# A minibinder against a bacterial DUF1579 domain-containing protein

The surface covered by this minibinder, on a bacterial DUF1579 domain-containing protein, consisted of β-strands and their adjoining loops. It presented a mixture of aromatic, aliphatic, polar and positively charged side chains. All structures and binding effects described here came from computation rather than measurement.

Target sequence: MSTHARFGFRAAVCFLVLGGLMPSWAQSAPCDQPEARQFDFWAGKWDVYEKGEQVGFNHISIIQGGCTLLEEYHGVKGPFEGKSFNYYDPSDTSWHQVWVDNSGTRLHLVGGFDGERMVMSGSRLSKGAAVIDRIAWTPHPDGTVRQVWDYSRDEGKTFTIVFDGLYRPHPDGSD

Starting binder sequence: MKFDFADFGFLDEDLLRKLREYIDEGDEEAAIRYFERYVDDADDGDERLERAFRRFRLSLRWYFRRLRR

The two are predicted to dock like this:
């Protein structure tokens, strides 16, 4: 073998092949990003209070392998109930909520966690005018969560509170 | 039995008094129309009142449906 044996650095082609290709099994599992855990503080069974009076029950469960928080809300004594799906979407690096209820309210909110609270907002039409809904969830060290829903009719310049609630962990009775 | 106003305690007391009067008279439609007009006469875009009206209508229809039994 004459001069071709000294070009054994053609084995460097093997390094390019190995270094240039990632096997599909090296990809991370779905919904395992740290951001997907940012709303976990809201998971649980809650008694929901407004100005010291209980207004509802809310059960938030982590489902679909951690990809989704399912909210199931029921008013204390009436027929009102609503549900939401909540998820982090890495394709837009945002959190999303879709809320629907039996009074006919529909919300689609987008936002994220700012290091202290989850904040989401969305636009809708109300009697032909644009309204921005905004909801903020703040975890407290004592295990409570504060949820504030406000809205703007002036493109986010001022906001008016619709709901200001305190979530208190529901006492799970033992059998 | 009585209609439960627990979810509506933030509403104006005169509104609540009037709604109670219509409900005590058994006039479901008058209560709904009164609250609807109150919302329409208020500042356009009062979303708390709009939400309260939708929830009130739901609860009131449920209440009267049960009373007919």
């Amino acid at each position: 073998m004459s001069t071709h044996a000294r070009f054994g650095f053609r084995a460097a082609v093997c390094f390019l092949v190995l270094g240039g290709l990632m096997p599909s099994w090296a990809q991370s599992a779905p919904c395992d990003q740290p951001e997907a855990r940012q709303f976990d503080f809201w998971a649980g069974k809650w008694d929901v209070y407004e100005k010291g009076e209980q207004v509802g029950f809310n059960h938030i469960s982590i489902i679909q392998g951690g990809c989704t928080l399912l909210e199931e809300y029921h008013g204390v004594k009436g027929p009102f109930e609503g549900k939401s799906f909540n998820y982090y979407d890495p394709s837009d690096t945002s959190w999303h909520q879709v809320w629907v209820d039996n009074s006919g309210t529909r919300l689609h909110l987008v936002g994220g966690f700012d290091g202290e609270r989850m904040v989401m907002s969305g636009s809708r039409l109300s009697k032909g005018a644009a309204v921005i809904d905004r909801i903020a969830w703040t975890p407290h060290p004592d295990g409570t969560v504060r949820q504030v829903w406000d809205y703007s009719r002036d493109e986010g310049k001022t906001f008016t509170i619709v709901f200001d609630g305190l979530y208190r962990p529901h006492p799970d009775g033992s059998d | 039995m009585k209609f439960d106003f627990a979810d509506f305690g933030f509403l104006d007391e005169d509104l609540l008094r009037k709604l109670r009067e219509y409900i005590d008279e058994g006039d479901e439609e008058a209560a709904i129309r009164y609250f609807e007009r109150y919302v329409d006469d208020a500042d356009d875009g009062d979303e708390r009142l709009e939400r309260a009206f939708r929830r009130f209508r739901l609860s009131l229809r449920w209440y009267f449906r049960r009373l007919r039994r």

The 69-residue binder met the target mainly through its third helix. One end lay near target Arg124, Lys127 and Arg153, the middle crossed target Trp149, and the later turns reached target Pro79 and Phe80. Each mutant was made from, and compared with, the best design so far, called the incumbent.

## The Pro79 loop and the central strands

The first mutant carried Ser59Arg, replacing a third-helix serine that only grazed target Pro79. Predicted binding was far weaker, and the starting design remained the incumbent. No reliable bound arrangement emerged, so the arginine's contacts were unknown. A long, charged side chain may not have fitted so close to the target loop.

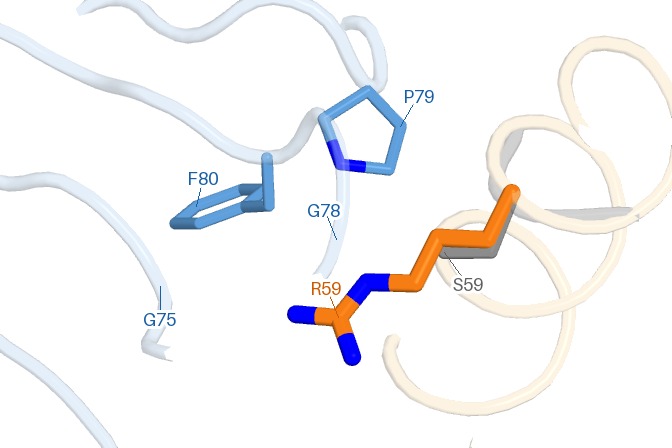
Ser59Arg is overlaid on the earlier design's pose, with the old side chain gray, the new one orange, and target Gly75, Gly78, Pro79 and Phe80 blue. Dashes in these pictures mark polar contacts in a single prediction; the discussion ignores those that don't recur across predictions.

Ala42Asp and Trp62Tyr were tried together. Ala42, in the loop before the third helix, had no lasting target contact, while Trp62, on that helix, rested against target Pro79. The mutant was predicted to bind better and became the incumbent. Tyr62 kept an aromatic ring against the proline, and Asp42 made a backbone hydrogen bond with target Lys127. Binder Glu47 gained a salt bridge to target Arg153, whereas binder Asp44 lost its backbone hydrogen bond to that arginine and binder Glu50 lost its salt bridge to target Lys127. The loop may have settled more favorably, but neither edit could be credited alone.

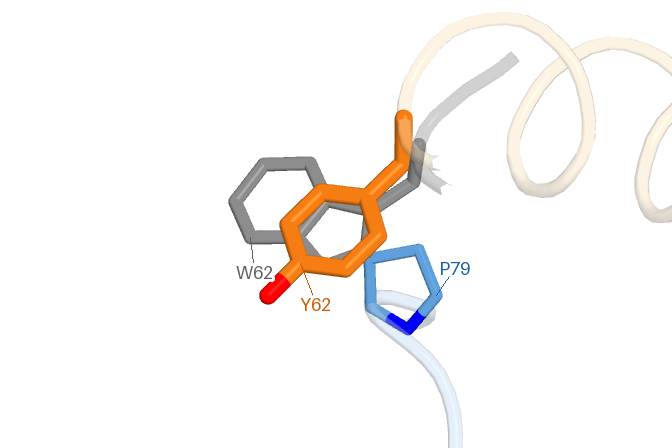
Trp62Tyr is shown beside target Pro79.

Arg51Leu changed a third-helix residue that lay against target Trp149 and Val162. Predicted affinity was higher, and the edit was carried forward. Leu51 kept both partners and also met target Thr105. This largely nonpolar patch probably suited leucine, which could cover it without the cost of partly burying a charge.

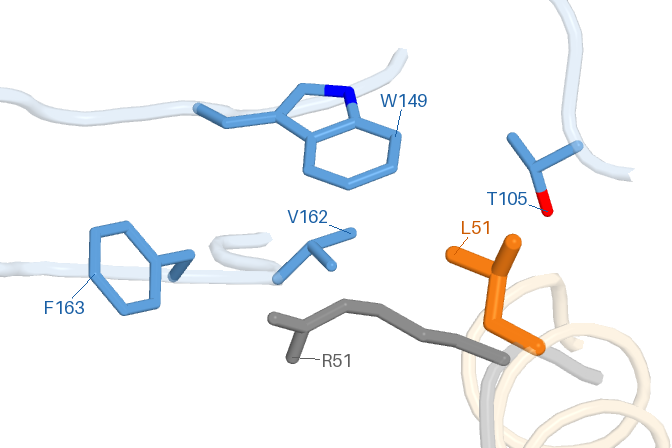
Arg51Leu is shown with target Thr105, Trp149, Val162 and Phe163.

## The supporting scaffold and its loops

In the first helix, Ile23Val shortened a side chain that had no regular contact with the target. Predicted binding was essentially unchanged, and the incumbent stayed. The valine also remained outside the interface.

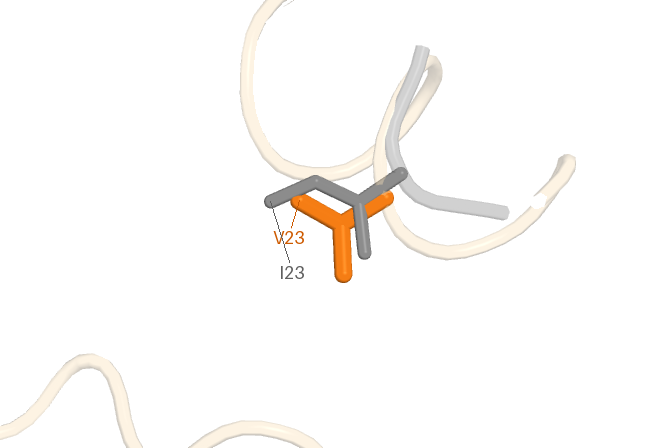
Ile23Val is shown, with no target residue near enough to draw.

Asp12Pro altered a loop residue that likewise had no target partner. This mutant was predicted to bind about as well and was set aside. Proline made no steady contact, and any stiffening of the loop brought no evident benefit.

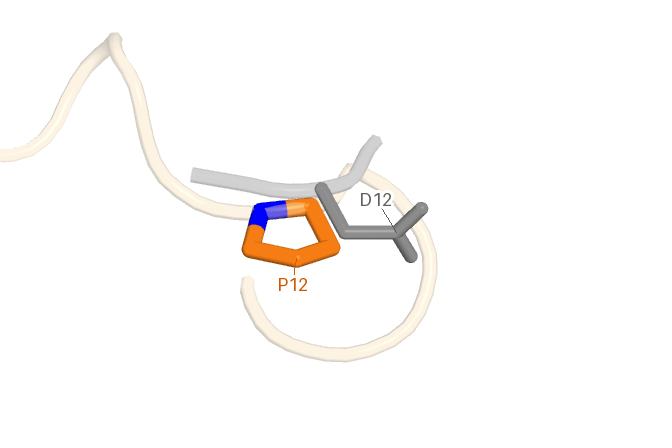
Asp12Pro appears without any target residue in drawing range.

Asp44Trp fell at a loop position that, in the incumbent's model, again had a backbone hydrogen bond with target Arg153. The edit left predicted affinity about level and was not retained. Trp44 made the same bond, suggesting that this contact depended little on the side chain.

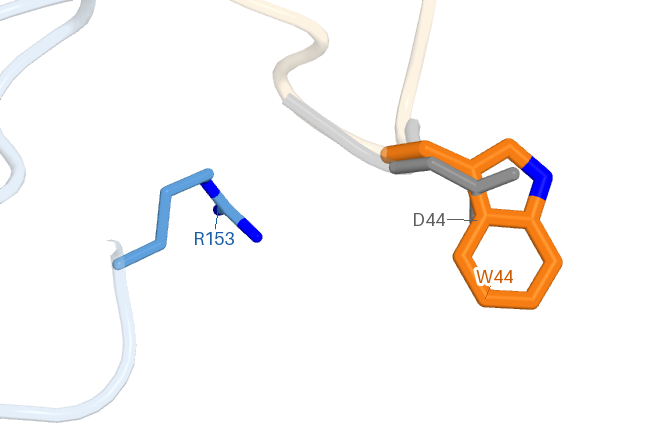
Asp44Trp is shown next to target Arg153.

## The strands and the basic rim

Arg48Ile and Arg57Met came together in the third helix. Arg48 had leaned on target Val162, and Arg57 had just brushed target Ser103. The pair was predicted to bind worse and was discarded. Ile48 made only glancing contact with target Tyr151, Thr160, Ile161 and Val162, Met57 had no steady partner, and binder Asp42 lost its backbone bond to target Lys127. The shorter, branched isoleucine may have lacked arginine's reach, although its effect could not be separated from the methionine's.

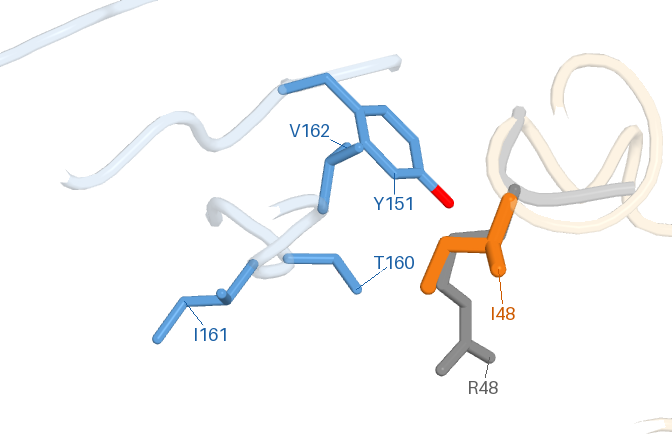
Arg48Ile is shown with target Tyr151, Thr160, Ile161 and Val162.

The next mutant combined Asp40Glu, at a second-helix position skimming target Lys127, with Leu60Ala, at a third-helix position without a target partner. Predicted binding stayed much the same, so neither edit was kept. Despite its extra length, Glu40 still only skimmed the lysine, and Ala60 remained unengaged.

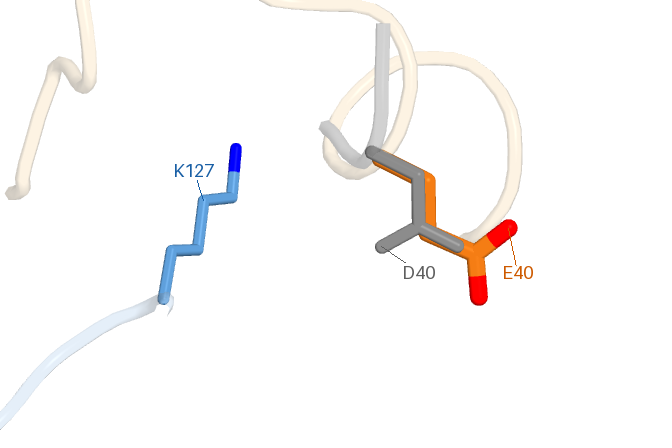
Asp40Glu is shown near target Lys127.

Glu47Asp shortened an acidic residue early in the third helix. The glutamate had formed a salt bridge with target Arg124, hydrogen-bonded to target Ser126, and rested on target Val131 and Tyr151, with a backbone hydrogen bond to the latter. Predicted affinity was lower, and Glu47 stayed. Asp47 preserved these interactions and also showed a salt bridge to target Arg153, so the contacts did not explain the result. Possibly the shorter side chain reached its partners with poorer geometry.

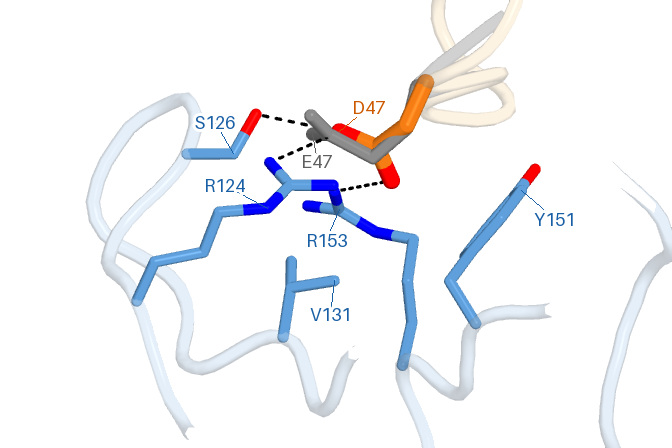
Glu47Asp is shown among target Arg124, Ser126, Val131, Tyr151 and Arg153.

One helical turn along, Glu50Val replaced a glutamate that no longer had a steady target contact. Predicted binding was stronger, making this mutant the incumbent. Val50 nestled against target Lys127. Binder Glu47 now also pressed against target Arg124, although binder Arg54 came near that same positive charge. Lysine has a hydrocarbon stem beneath its charged tip, and valine may have supplied a matching nonpolar surface.

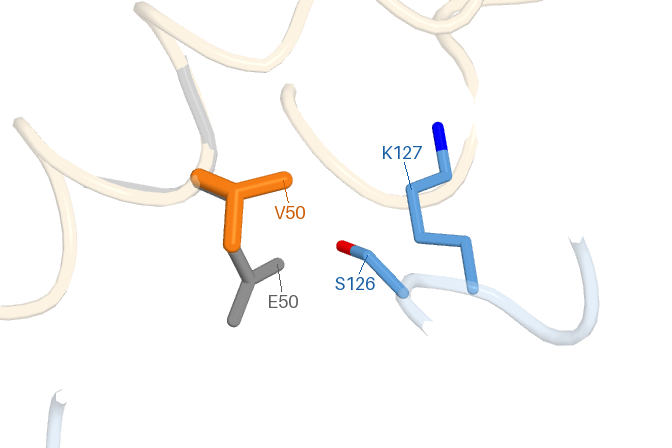
Glu50Val is shown with target Ser126 and Lys127.

## The flanks of the interface

Ala6Ser added a hydroxyl to a loop residue with no consistent target contact. Predicted affinity was similar, and the alanine was kept. Ser6 came just within reach of target Lys77, apparently too lightly to matter.

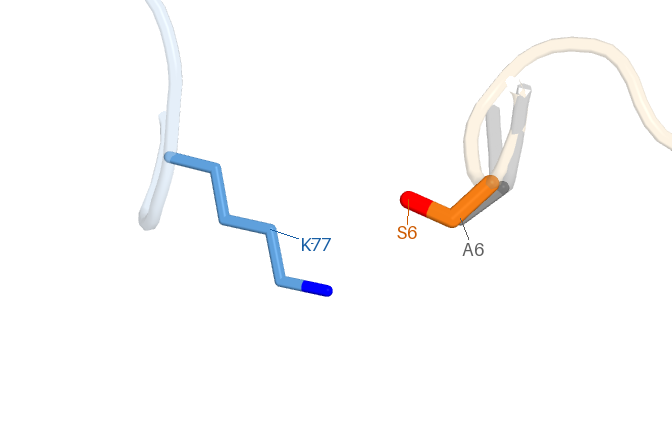
Ala6Ser is shown near target Lys77.

Val39Phe enlarged a second-helix residue that had a backbone hydrogen bond with target Lys127. The mutant was predicted to bind worse and was dropped. Phe39 lay against the lysine, but the hydrogen bond was gone, as was the one from binder Asp42. Binder Glu47 also lost contact with target Val131, and binder Leu51 with target Thr105. The bulky ring probably shifted the binder enough to loosen the interface well beyond the edited site.

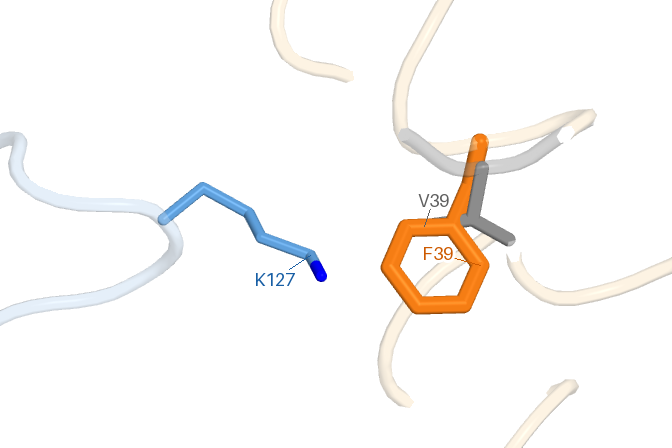
Val39Phe is shown beside target Lys127.

Near the end of the third helix, Arg66Lys exchanged a residue that had no steady hold on the target. There was no appreciable change in predicted binding, and the incumbent stood. The lysine preserved the charge and found no partner either.

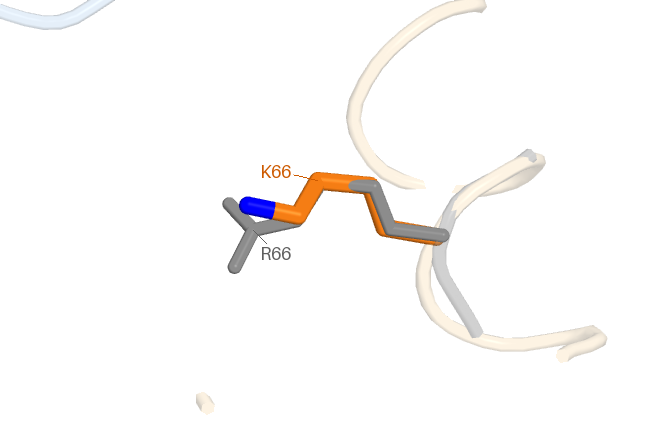
Arg66Lys is shown, with the target too distant to draw.

Asp7Met, in a loop, was paired with Arg37Lys, in the second helix; neither original residue engaged the target. The mutant was predicted to bind comparably and was not adopted. Both replacements also stayed out of contact, which probably explained their neutrality.

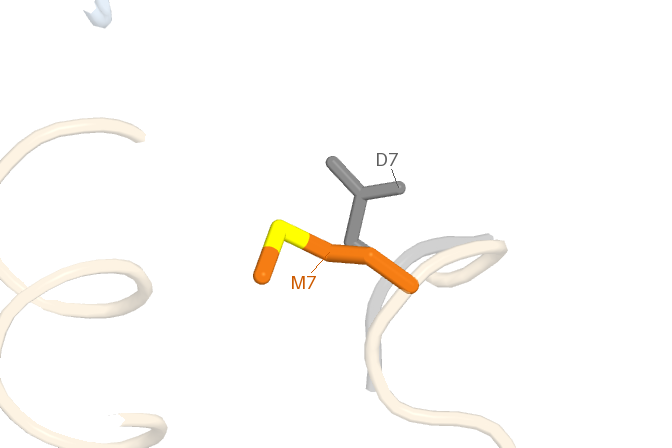
Asp7Met is shown with no target residue close by.

## The Phe80 patch and the periphery

Arg48Leu and Leu58Asn were combined in the third helix. Arg48 now rested on target Thr160, while Leu58 sat against target Pro79, Phe80, Asn102 and Ser103. Predicted affinity was much lower, and both edits were rejected. Leu48 merely brushed target Tyr151 and Val162. Asn58 hydrogen-bonded to target Asn102 and stayed against it and Ser103, but lost target Pro79 and Phe80. The polar bond was probably a poor exchange for that nonpolar contact, though the loss of Arg48 may also have contributed.

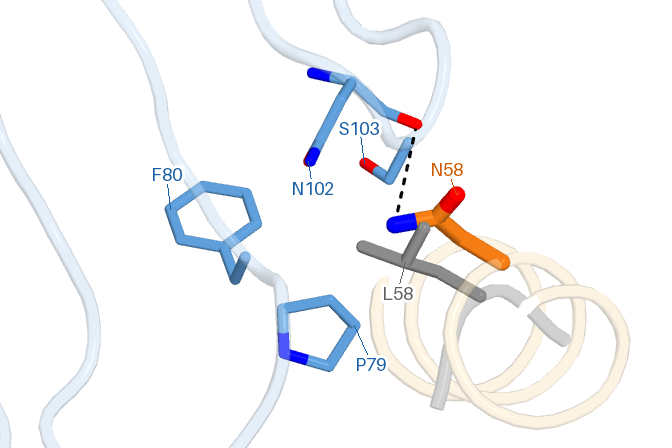
Leu58Asn is shown with target Pro79, Phe80, Asn102 and Ser103.

Ala6Ser and Asp12Pro then reappeared as a pair, at loop positions that still lacked steady target contacts. Predicted binding was about the same, and the incumbent was retained. As in the separate mutants, Ser6 grazed target Lys77 and Pro12 had no partner.

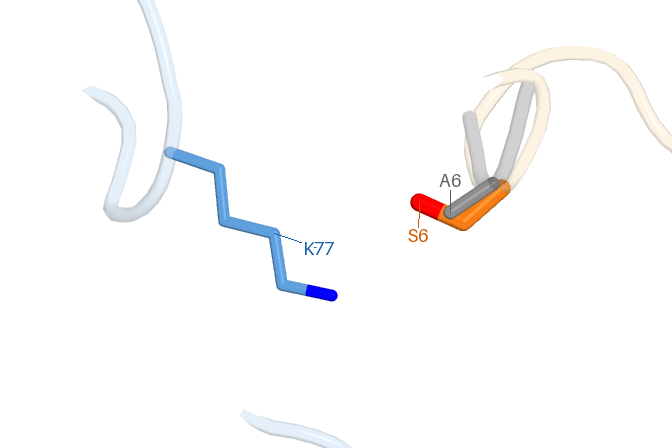
Ala6Ser, from the double mutant, is shown near target Lys77.

## The interface as a whole

The best design overall carried Ala42Asp, Glu50Val, Arg51Leu and Trp62Tyr. It was predicted to bind far better than the starting design, and its interface was modelled with confidence.

Final binder sequence: MKFDFADFGFLDEDLLRKLREYIDEGDEEAAIRYFERYVDDDDDGDERLVLAFRRFRLSLRYYFRRLRR

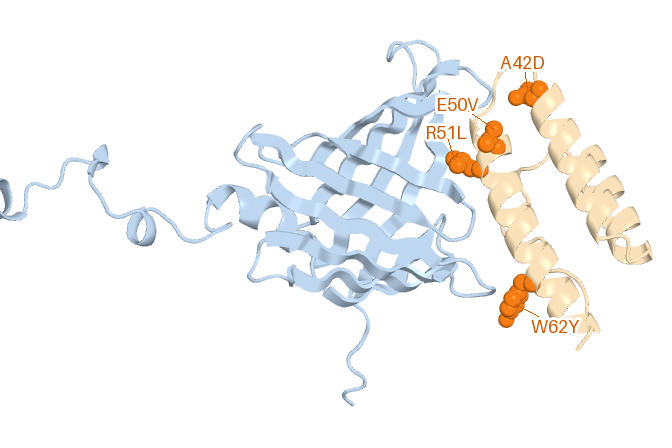
The final complex is shown with the target pale blue, the binder pale orange, and the side chains that differ from the start as orange spheres.

The predictions favored a helix with an acidic anchor followed by a largely nonpolar face. At binder position 47, glutamate was preferred to aspartate for the site formed by target Arg124, Ser126, Tyr151 and Arg153. Aliphatic side chains were preferred to the original charged ones at position 50, against target Lys127, and at position 51, over target Thr105, Trp149 and Val162. Leucine at 58 for target Pro79 and Phe80, arginine at 48, aspartate at 42 and tyrosine at 62 were also favored, but only on the evidence of paired edits.

The changes to avoid, as modelled, were a bulky ring at binder position 39, where the backbone bonds to target Lys127 were easily lost, and a long, charged side chain at 59. A polar replacement at 58 and shorter aliphatic ones at 48 were also suspect. Mutants confined to the scaffold and outer fringe left predicted binding largely unchanged.